# Shaping an antibody against a helix-turn-helix protein

A lone tryptophan sits on a helix, with charged side chains all around it. It marks our site on a helix-turn-helix domain-containing protein from Bacillaceae. Every complex we discuss is a computer model, and every binding outcome is predicted from those models, not measured.

Here is the target: MKHQIEEFELESRIGEWLEKSGYRKDYVAKRLGVGIRQLNKYINGDSFPSVPRLFMMAELFGCTADDLYRKKAPKP

And here is the starting antibody Fv: VH: EVQLQESGPSLVKPSQTLSLTCSVTGDSVTRGEWNWIRKFPGNKLEYMGYIIGKGNTYYNPSLESRISITRDTSKNQYYLQLNSVTTEDTATYFCARLDPSSDEFYWGQGTTLTVSS VL: QAVVTQESALTTSPGETVTLTCRSSTGAVTTSNYANWVQEKPDHLFTGLIGGTSYRVPGVPARFSGSLIGDKAALTITGAQTEDEAIYFCALRYKLNWVFGGGTKLTVL

Modelled complex:
């Protein structure tokens, strides 16, 4: 991969899946073992969940881990 | 590659319930977003709603409580039910899977349903 | 309720660049509307081209690109081909709902 050295810039899709699920934020935060403030950081892209928490969210929402993040397209 | 195939009756009488099936191959209905979209005569498309892999649904407000979307995970199918139909519900009905990488729909072939007495 | 507006028809020639537009009645189209472009050919053959404003579906020819131009979403076909003659619909997402435009009939002469 031509630019493998640099980290991917990722778009968080967690907020979208939370809305689609109809679950309340406090329920999801409790299921993940985090506070609502931390969940908001995952939603806003200000921090990343651990790999186990990412998969917990995917299972909870009924999607895949790949559904929760998308590689941002490089800007020209 | 995910494939979607609609099936059901081609004719329903007014006031009855329209029921359609989407058969899915190449992916599991237990994951992702599974949609119904219809096309009326005259190039008008209407988004109807979705079911996600855990069974939660969303319905277009224009369809209010007439619509129900359900699934059968053992058959890998999901369903559209539309109650109290009128001739205005005559359309081609599509099932569609939202692709998370592109946010674009993979469309089924469509099935035309006519509401007529 | 939101209305999504497209040109009713456009004509182009093979090799030319043509741009189709998609306007929202609620204001400027942004990336939060996840602009979606789909091609319809006879008989109800719907093929997704672009989603999320600019993400090309795998297998869609590179001549198709999506963008925001001014306050609209745009589908640009760079080097149109005769097989691109079709009806092109855009859709914009408003929260969980989608609203489709009326479609643009593209003629390639």
């Amino acid at each position: 991969m031509k630019h493998q050295i640099e980290e991917f810039e990722l778009e968080s899709r967690i907020g979208e899946w939370l809305e689609k699920s109809g679950y309340r934020k406090d329920y999801v935060a409790k299921r993940l073992g985090v506070g609502i403030r931390q969940l908001n950081k995952y939603i806003n892209g200000d921090s990343f969940p651990s790999v186990p928490r990412l998969f917990m969210m995917a299972e909870l929402f009924g999607c895949t881990a790949d559904d929760l993040y998308r590689k941002k397209a490089p800007k020209p | 590659e995910v494939q979607l195939q609609e099936s059901g009756p081609s004719l329903v009488k007014p006031s009855q319930t329209l029921s359609l099936t989407c058969s899915v191959t190449g992916d599991s209905v237990t994951r992702g977003e599974w949609n119904w979209i219809r096309k009326f005569p005259g190039n008008k498309l209407e988004y109807m709603g979705y079911i996600i892999g855990k069974g939660n649904t969303y319905y277009n407000p224009s369809l209010e409580s007439r619509i129900s979307i359900t699934r059968d995970t053992s058959k890998n199918q999901y369903y559209l039910q539309l109650n109290s139909v009128t001739t205005e519900d005559t359309a081609t009905y599509f099932c569609a899977r939202l692709d998370p990488s592109s946010d674009e729909f993979y469309w089924g072939q469509g099935t035309t349903l006519t509401v007529s007495s | 309720q939101a209305v999504v507006t497209q040109e009713s028809a456009l004509t182009t020639s093979p090799g030319e660049t043509v741009t189709l537009t998609c306007r929202s009645s609620t204001g400027a189209v942004t990336t939060s509307n996840y602009a979606n472009w789909v091609q319809e050919k006879p008989d109800h053959l719907f093929t997704g081209l672009i989603g999320g404003t600019s993400y090309r579906v795998p297998g869609v020819p590179a001549r198709f690109s999506g963008s925001l131009i001014g306050d609209k979403a745009a589908l640009t076909i760079t080097g149109a081909q005769t097989e691109d003659e079709a009806i092109y619909f855009c859709a914009l997402r408003y929260k969980l709902n989608w609203v489709f435009g009326g479609g643009t009939k593209l003629t390639v002469l």

Binder residues carry HC for heavy chain or LC for light chain, numbered sequentially along each; unlabelled residues belong to the target. Each design modifies the incumbent, the best sequence so far.

At the outset, HC Ile52 rests against that tryptophan, Trp17, while HC Glu33 and HC Tyr50 engage Lys20. HC Asp103 pairs with Arg13 and Arg70.

## 1. HC R31K

We begin with HC R31K, and predicted binding holds. Arginine and lysine both merely graze Gly62, Cys63 and Thr64, which may explain the indifference. HC Ser101 loses its backbone hydrogen bond to Arg70 at no evident cost. We keep the starting design.

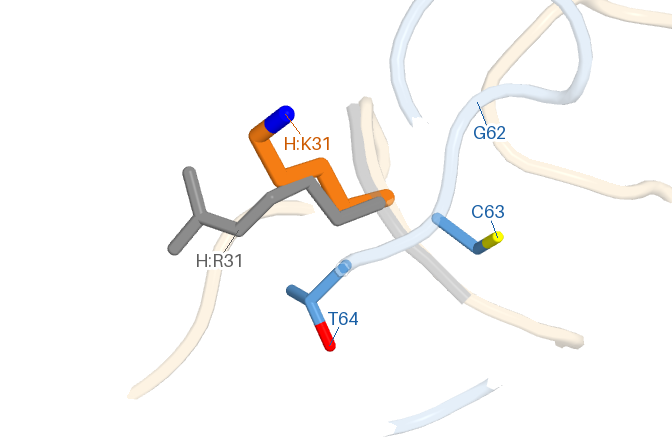
HC R31K near Gly62, Cys63 and Thr64, with the old side chain gray, the new one orange and target residues blue. Throughout, dashed lines are the polar contacts of just the one model drawn; the text follows the consensus of the predictions, so the two can differ.

## 2. HC R31N, HC E33Y and LC Y55W

One would expect this variant, with HC R31N, HC E33Y and LC Y55W, to bind far more weakly than the incumbent. It has no reliable modelled position. Tyrosine cannot reproduce HC Glu33's salt bridge to Lys20, and tryptophan adds bulk where LC Tyr55 meets Arg70, but we cannot apportion blame among three replacements.

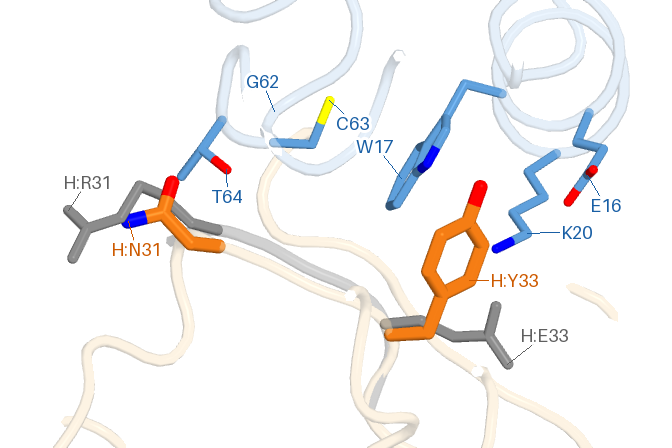
HC E33Y and HC R31N, laid onto the earlier pose, near Trp17, Lys20 and Gly62.

## 3. HC S101L, HC S102I and LC L96M

Introduced together, HC S101L, HC S102I and LC L96M give a predicted affinity that is severely compromised. The docking becomes uncertain. Two small polar residues near Arg70 turn bulky and greasy, while the leucine against Glu19 and Lys20 turns more flexible; any of these could contribute.

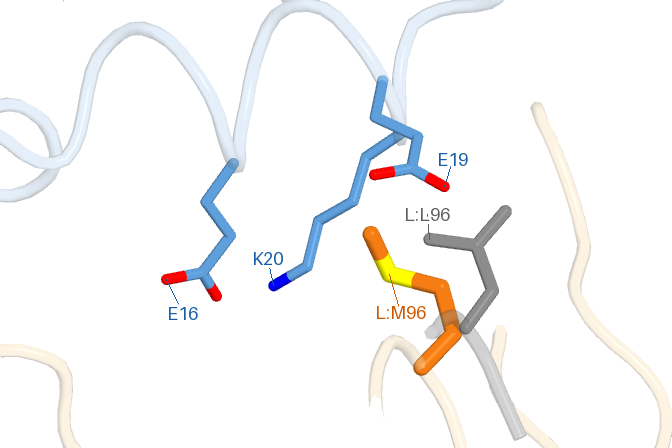
LC L96M beside Glu16, Glu19 and Lys20.

## 4. HC G53Q, LC K95H and LC L96M

If HC G53Q, LC K95H and LC L96M are made, binding is likely to be much poorer. No dependable arrangement emerges. In the incumbent, HC Gly53 brushes Gly62 and LC Lys95 brushes Glu19. Glutamine might crowd the Gly62 loop, though its effect is not isolated.

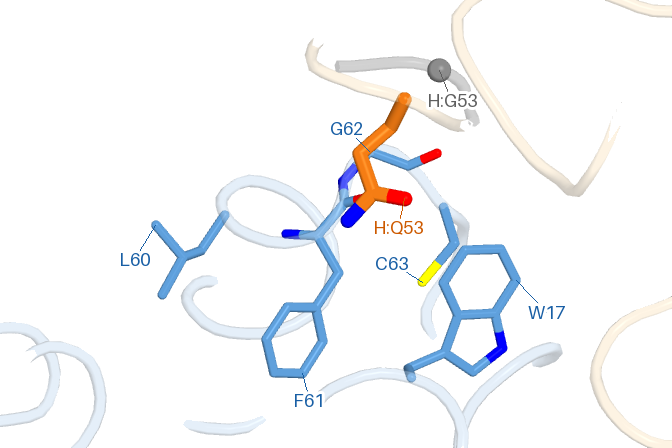
HC G53Q, laid onto the earlier pose, near Trp17, Phe61 and Gly62.

## 5. HC Y50Q

For HC Y50Q, the prediction is that binding worsens sharply. The tyrosine lies against Lys20 and hydrogen-bonds to its backbone, whereas the variant cannot be placed with confidence. Glutamine also makes hydrogen bonds, so the missing ingredient may be the ring's reach and broad surface.

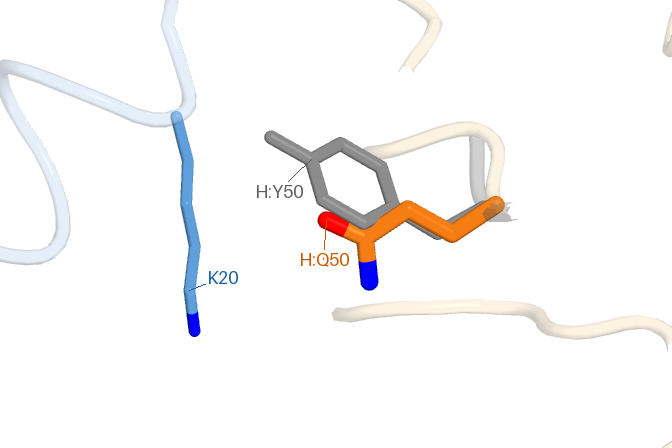
HC Y50Q next to Lys20.

## 6. LC L96D

We would expect LC L96D to bind the target much more weakly. Leucine nestles against Glu19 and Lys20; with aspartate, the complex is unresolved. A negative charge beside Glu19 is a plausible liability. The starting design remains the incumbent.

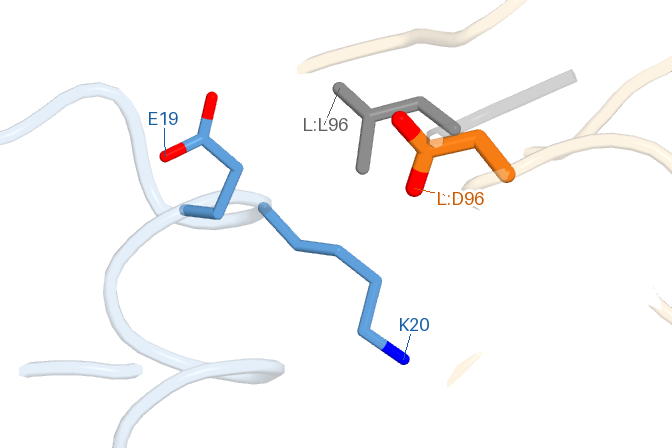
LC L96D beside Glu19 and Lys20.

## 7. HC S101D

Introduced into the binder, HC S101D lowers the predicted affinity. Serine forms a backbone hydrogen bond with Arg70, so an acid looks like a natural partner. Yet the variant has no trustworthy pose, and the contacts cannot tell us why.

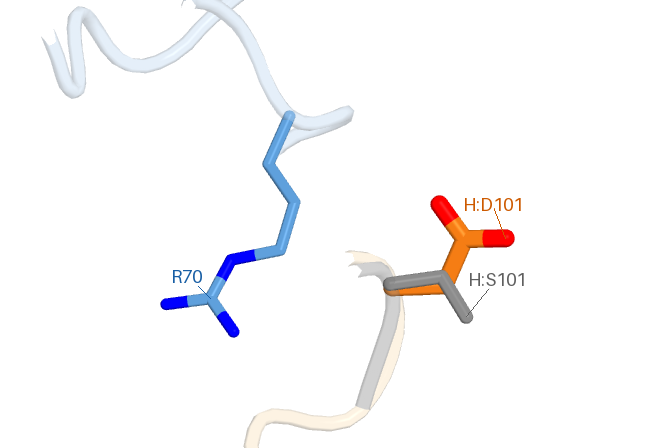
HC S101D near Arg70.

## 8. HC K54I

With HC K54I, binding is likely to be better. Lysine touches Phe61 and Gly62, while isoleucine settles against Ser21, Tyr23 and Phe61. An uncharged, branched side chain probably suits this aromatic corner, even though HC Tyr50 gives up its hydrogen bond to the Lys20 backbone. This is our new incumbent.

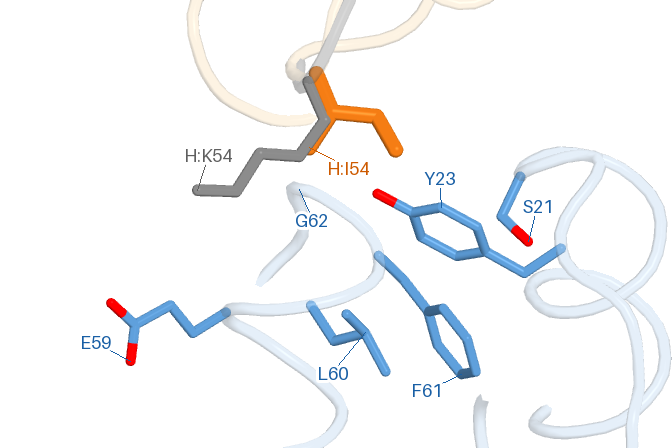
HC K54I among Ser21, Tyr23, Phe61 and Gly62.

## 9. HC I52T

Next comes HC I52T, and computed binding worsens. In the incumbent, isoleucine covers Trp17 and Lys20. Threonine, smaller and more polar, leaves Trp17 and scarcely reaches Lys20, suggesting that hydrophobic coverage matters here. Isoleucine stays.

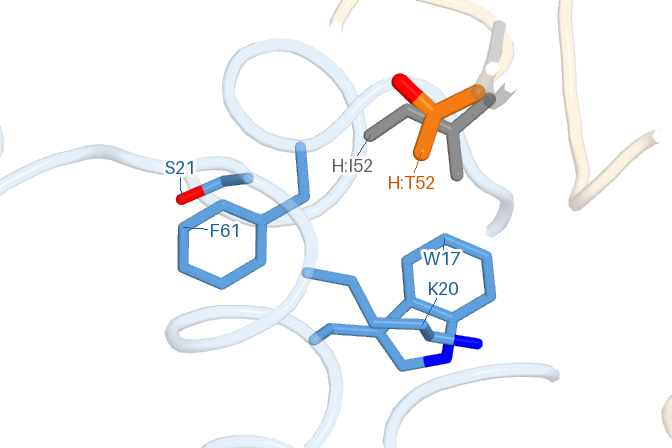
HC I52T facing Trp17 and Lys20.

## 10. HC P100F

One would expect HC P100F to bind far more tightly than the incumbent. Phenylalanine preserves proline's backbone hydrogen bond to Arg13 and its contact with Asp67, then extends to Glu16, Trp17 and Lys20. The ring appears to fill space beside the tryptophan that proline leaves open. We carry it forward.

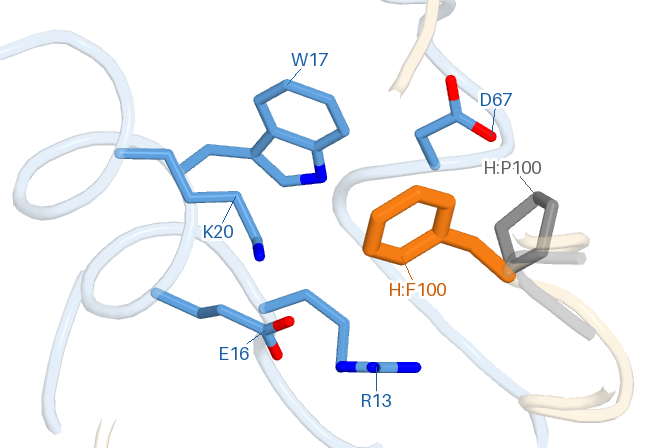
HC P100F among Arg13, Glu16, Trp17, Lys20 and Asp67.

## 11. LC R93K

Placed in this binder, LC R93K gives a predicted affinity that is conserved. Both residues form a salt bridge with Glu16. Lysine sheds some packing there, but also avoids the like charge of Arg13, while staying near Lys20. These effects may cancel, and the incumbent stands.

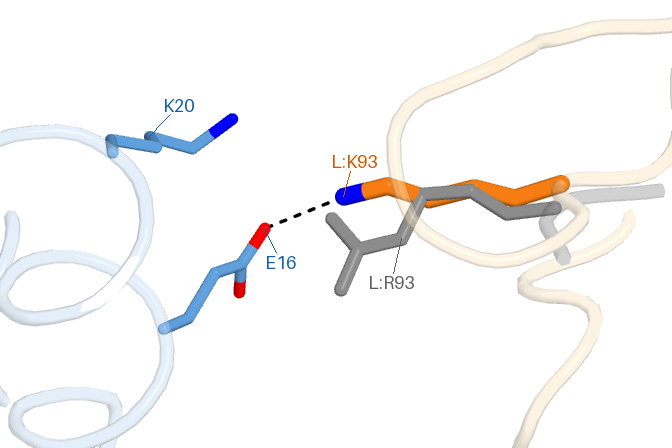
LC R93K near Glu16 and Lys20.

## 12. HC F100V, HC S102W and LC Y55I

If we make HC F100V, HC S102W and LC Y55I, binding is likely to be poorer. Valine touches Arg13, Trp17 and Asp67, but loses Glu16, Lys20 and the hydrogen bond to Arg13. The new tryptophan finds no lasting partner, and isoleucine keeps Arg70 while losing tyrosine's contacts with Ala73. The losses may be cumulative, and we keep none of the three.

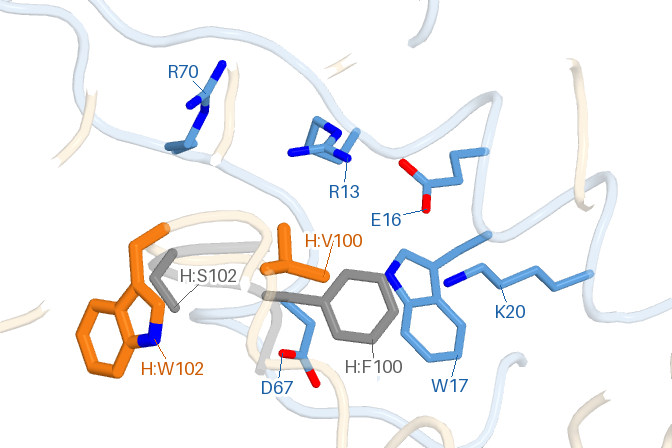
HC F100V and HC S102W, with Arg13, Trp17, Asp67 and Arg70.

## 13. HC D103G

Turning to HC D103G, we find that modelled binding worsens. Aspartate bridges to both Arg13 and Arg70; glycine holds on to neither. HC Phe100 and LC Tyr34 pick up packing against Arg13, which apparently cannot substitute for the charge pairing. Aspartate stays.

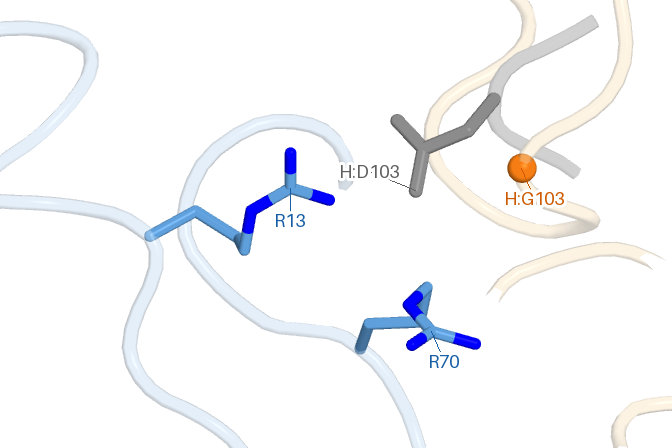
HC D103G near Arg13 and Arg70.

## 14. HC S102T, LC R93K and LC L96P

The variant with HC S102T, LC R93K and LC L96P is expected to bind more tightly. Lysine keeps the Glu16 salt bridge and is clear of Lys20, though close to Arg13. Neither threonine nor proline steadily touches the target, so leucine's contact with Glu19 goes.

Elsewhere, HC Glu33 gains packing on Trp17, HC Tyr50 hydrogen-bonds to Lys20, and HC Gly53 forms a backbone-to-backbone hydrogen bond with Gly62. Some contacts lapse, including HC Phe100's with Lys20. The loops may be reseating, but no single replacement earns the credit, and LC R93K alone is neutral. All three enter the incumbent.

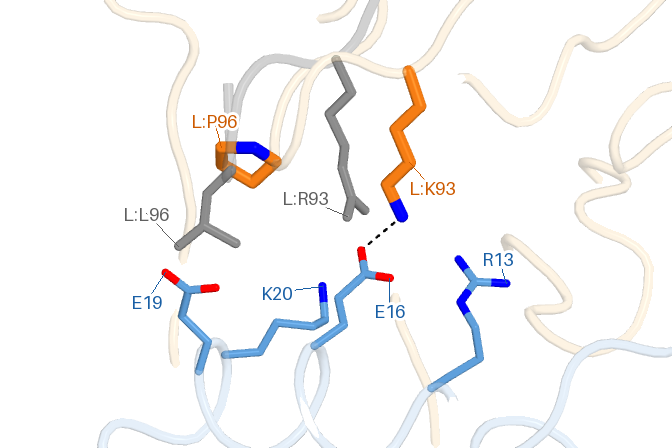
LC R93K and LC L96P near Arg13, Glu16, Glu19 and Lys20.

## 15. HC Y50G

Introduced here, HC Y50G leaves predicted affinity compromised. Glycine forfeits both the hydrogen bond and the packing with Lys20, and HC Glu33 slips off Trp17. HC Phe100 regains Lys20, seemingly too little to compensate. As with glutamine, removing the ring appears costly, so we keep tyrosine.

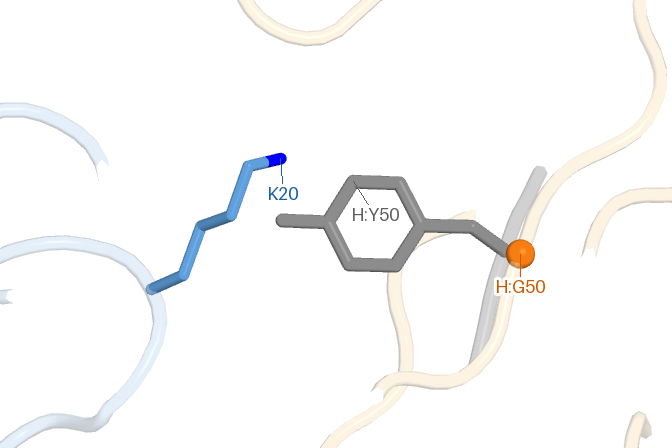
HC Y50G next to Lys20.

## 16. HC G53S, HC T102V and HC D103P

With HC G53S, HC T102V and HC D103P, binding is likely to be far poorer. The model offers no convincing placement. Serine alters the residue bonded to Gly62, valine changes a position without steady contacts, and proline removes the acid paired with Arg13. That last loss echoes design 13, but we cannot separate the three.

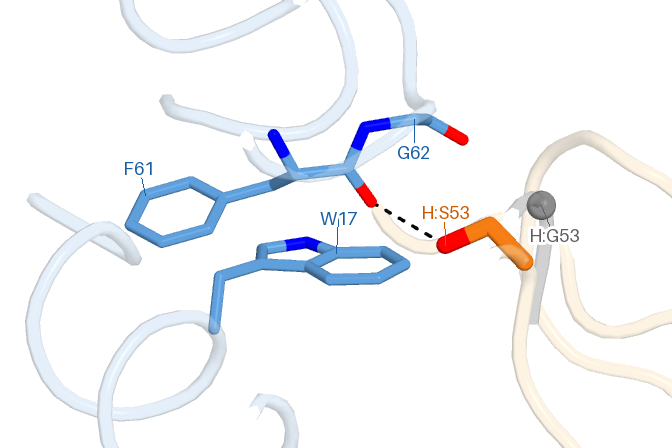
HC G53S near Trp17, Phe61 and Gly62.

## What this target wants

Our best is design 14, carrying HC K54I, HC P100F, HC S102T, LC R93K and LC L96P. Its modelled interface is confident, and its predicted binding is far better than at the start.

Its sequence is: VH: EVQLQESGPSLVKPSQTLSLTCSVTGDSVTRGEWNWIRKFPGNKLEYMGYIIGIGNTYYNPSLESRISITRDTSKNQYYLQLNSVTTEDTATYFCARLDFSTDEFYWGQGTTLTVSS VL: QAVVTQESALTTSPGETVTLTCRSSTGAVTTSNYANWVQEKPDHLFTGLIGGTSYRVPGVPARFSGSLIGDKAALTITGAQTEDEAIYFCALKYKPNWVFGGGTKLTVL

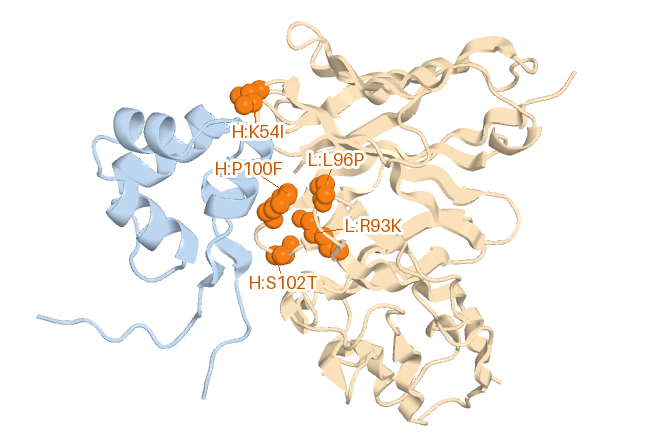
The final complex, with the target pale blue, the binder pale orange and side chains that differ from the start as orange spheres.

The predictions favor hydrophobic cover around Trp17, from an aromatic ring at HC 100 and isoleucine at HC 52, with another isoleucine at HC 54 against Phe61. They favor tyrosine at HC 50 alongside Lys20 and an acid at HC 103 facing Arg13. At LC 93, either arginine or lysine can pair with Glu16. HC Glu33's salt bridge to Lys20 and HC Gly53's backbone bond to Gly62 look worth preserving, although neither residue is tested alone.

The models discourage stripping the ring from HC 50, making HC 52 smaller and polar, or removing the charge at HC 103. They also disfavor aspartate at HC 101 and LC 96, even with a positive target residue nearby. The clearest predicted gains come from fitting nonpolar side chains against the target's aromatic residues while keeping the surrounding salt bridges.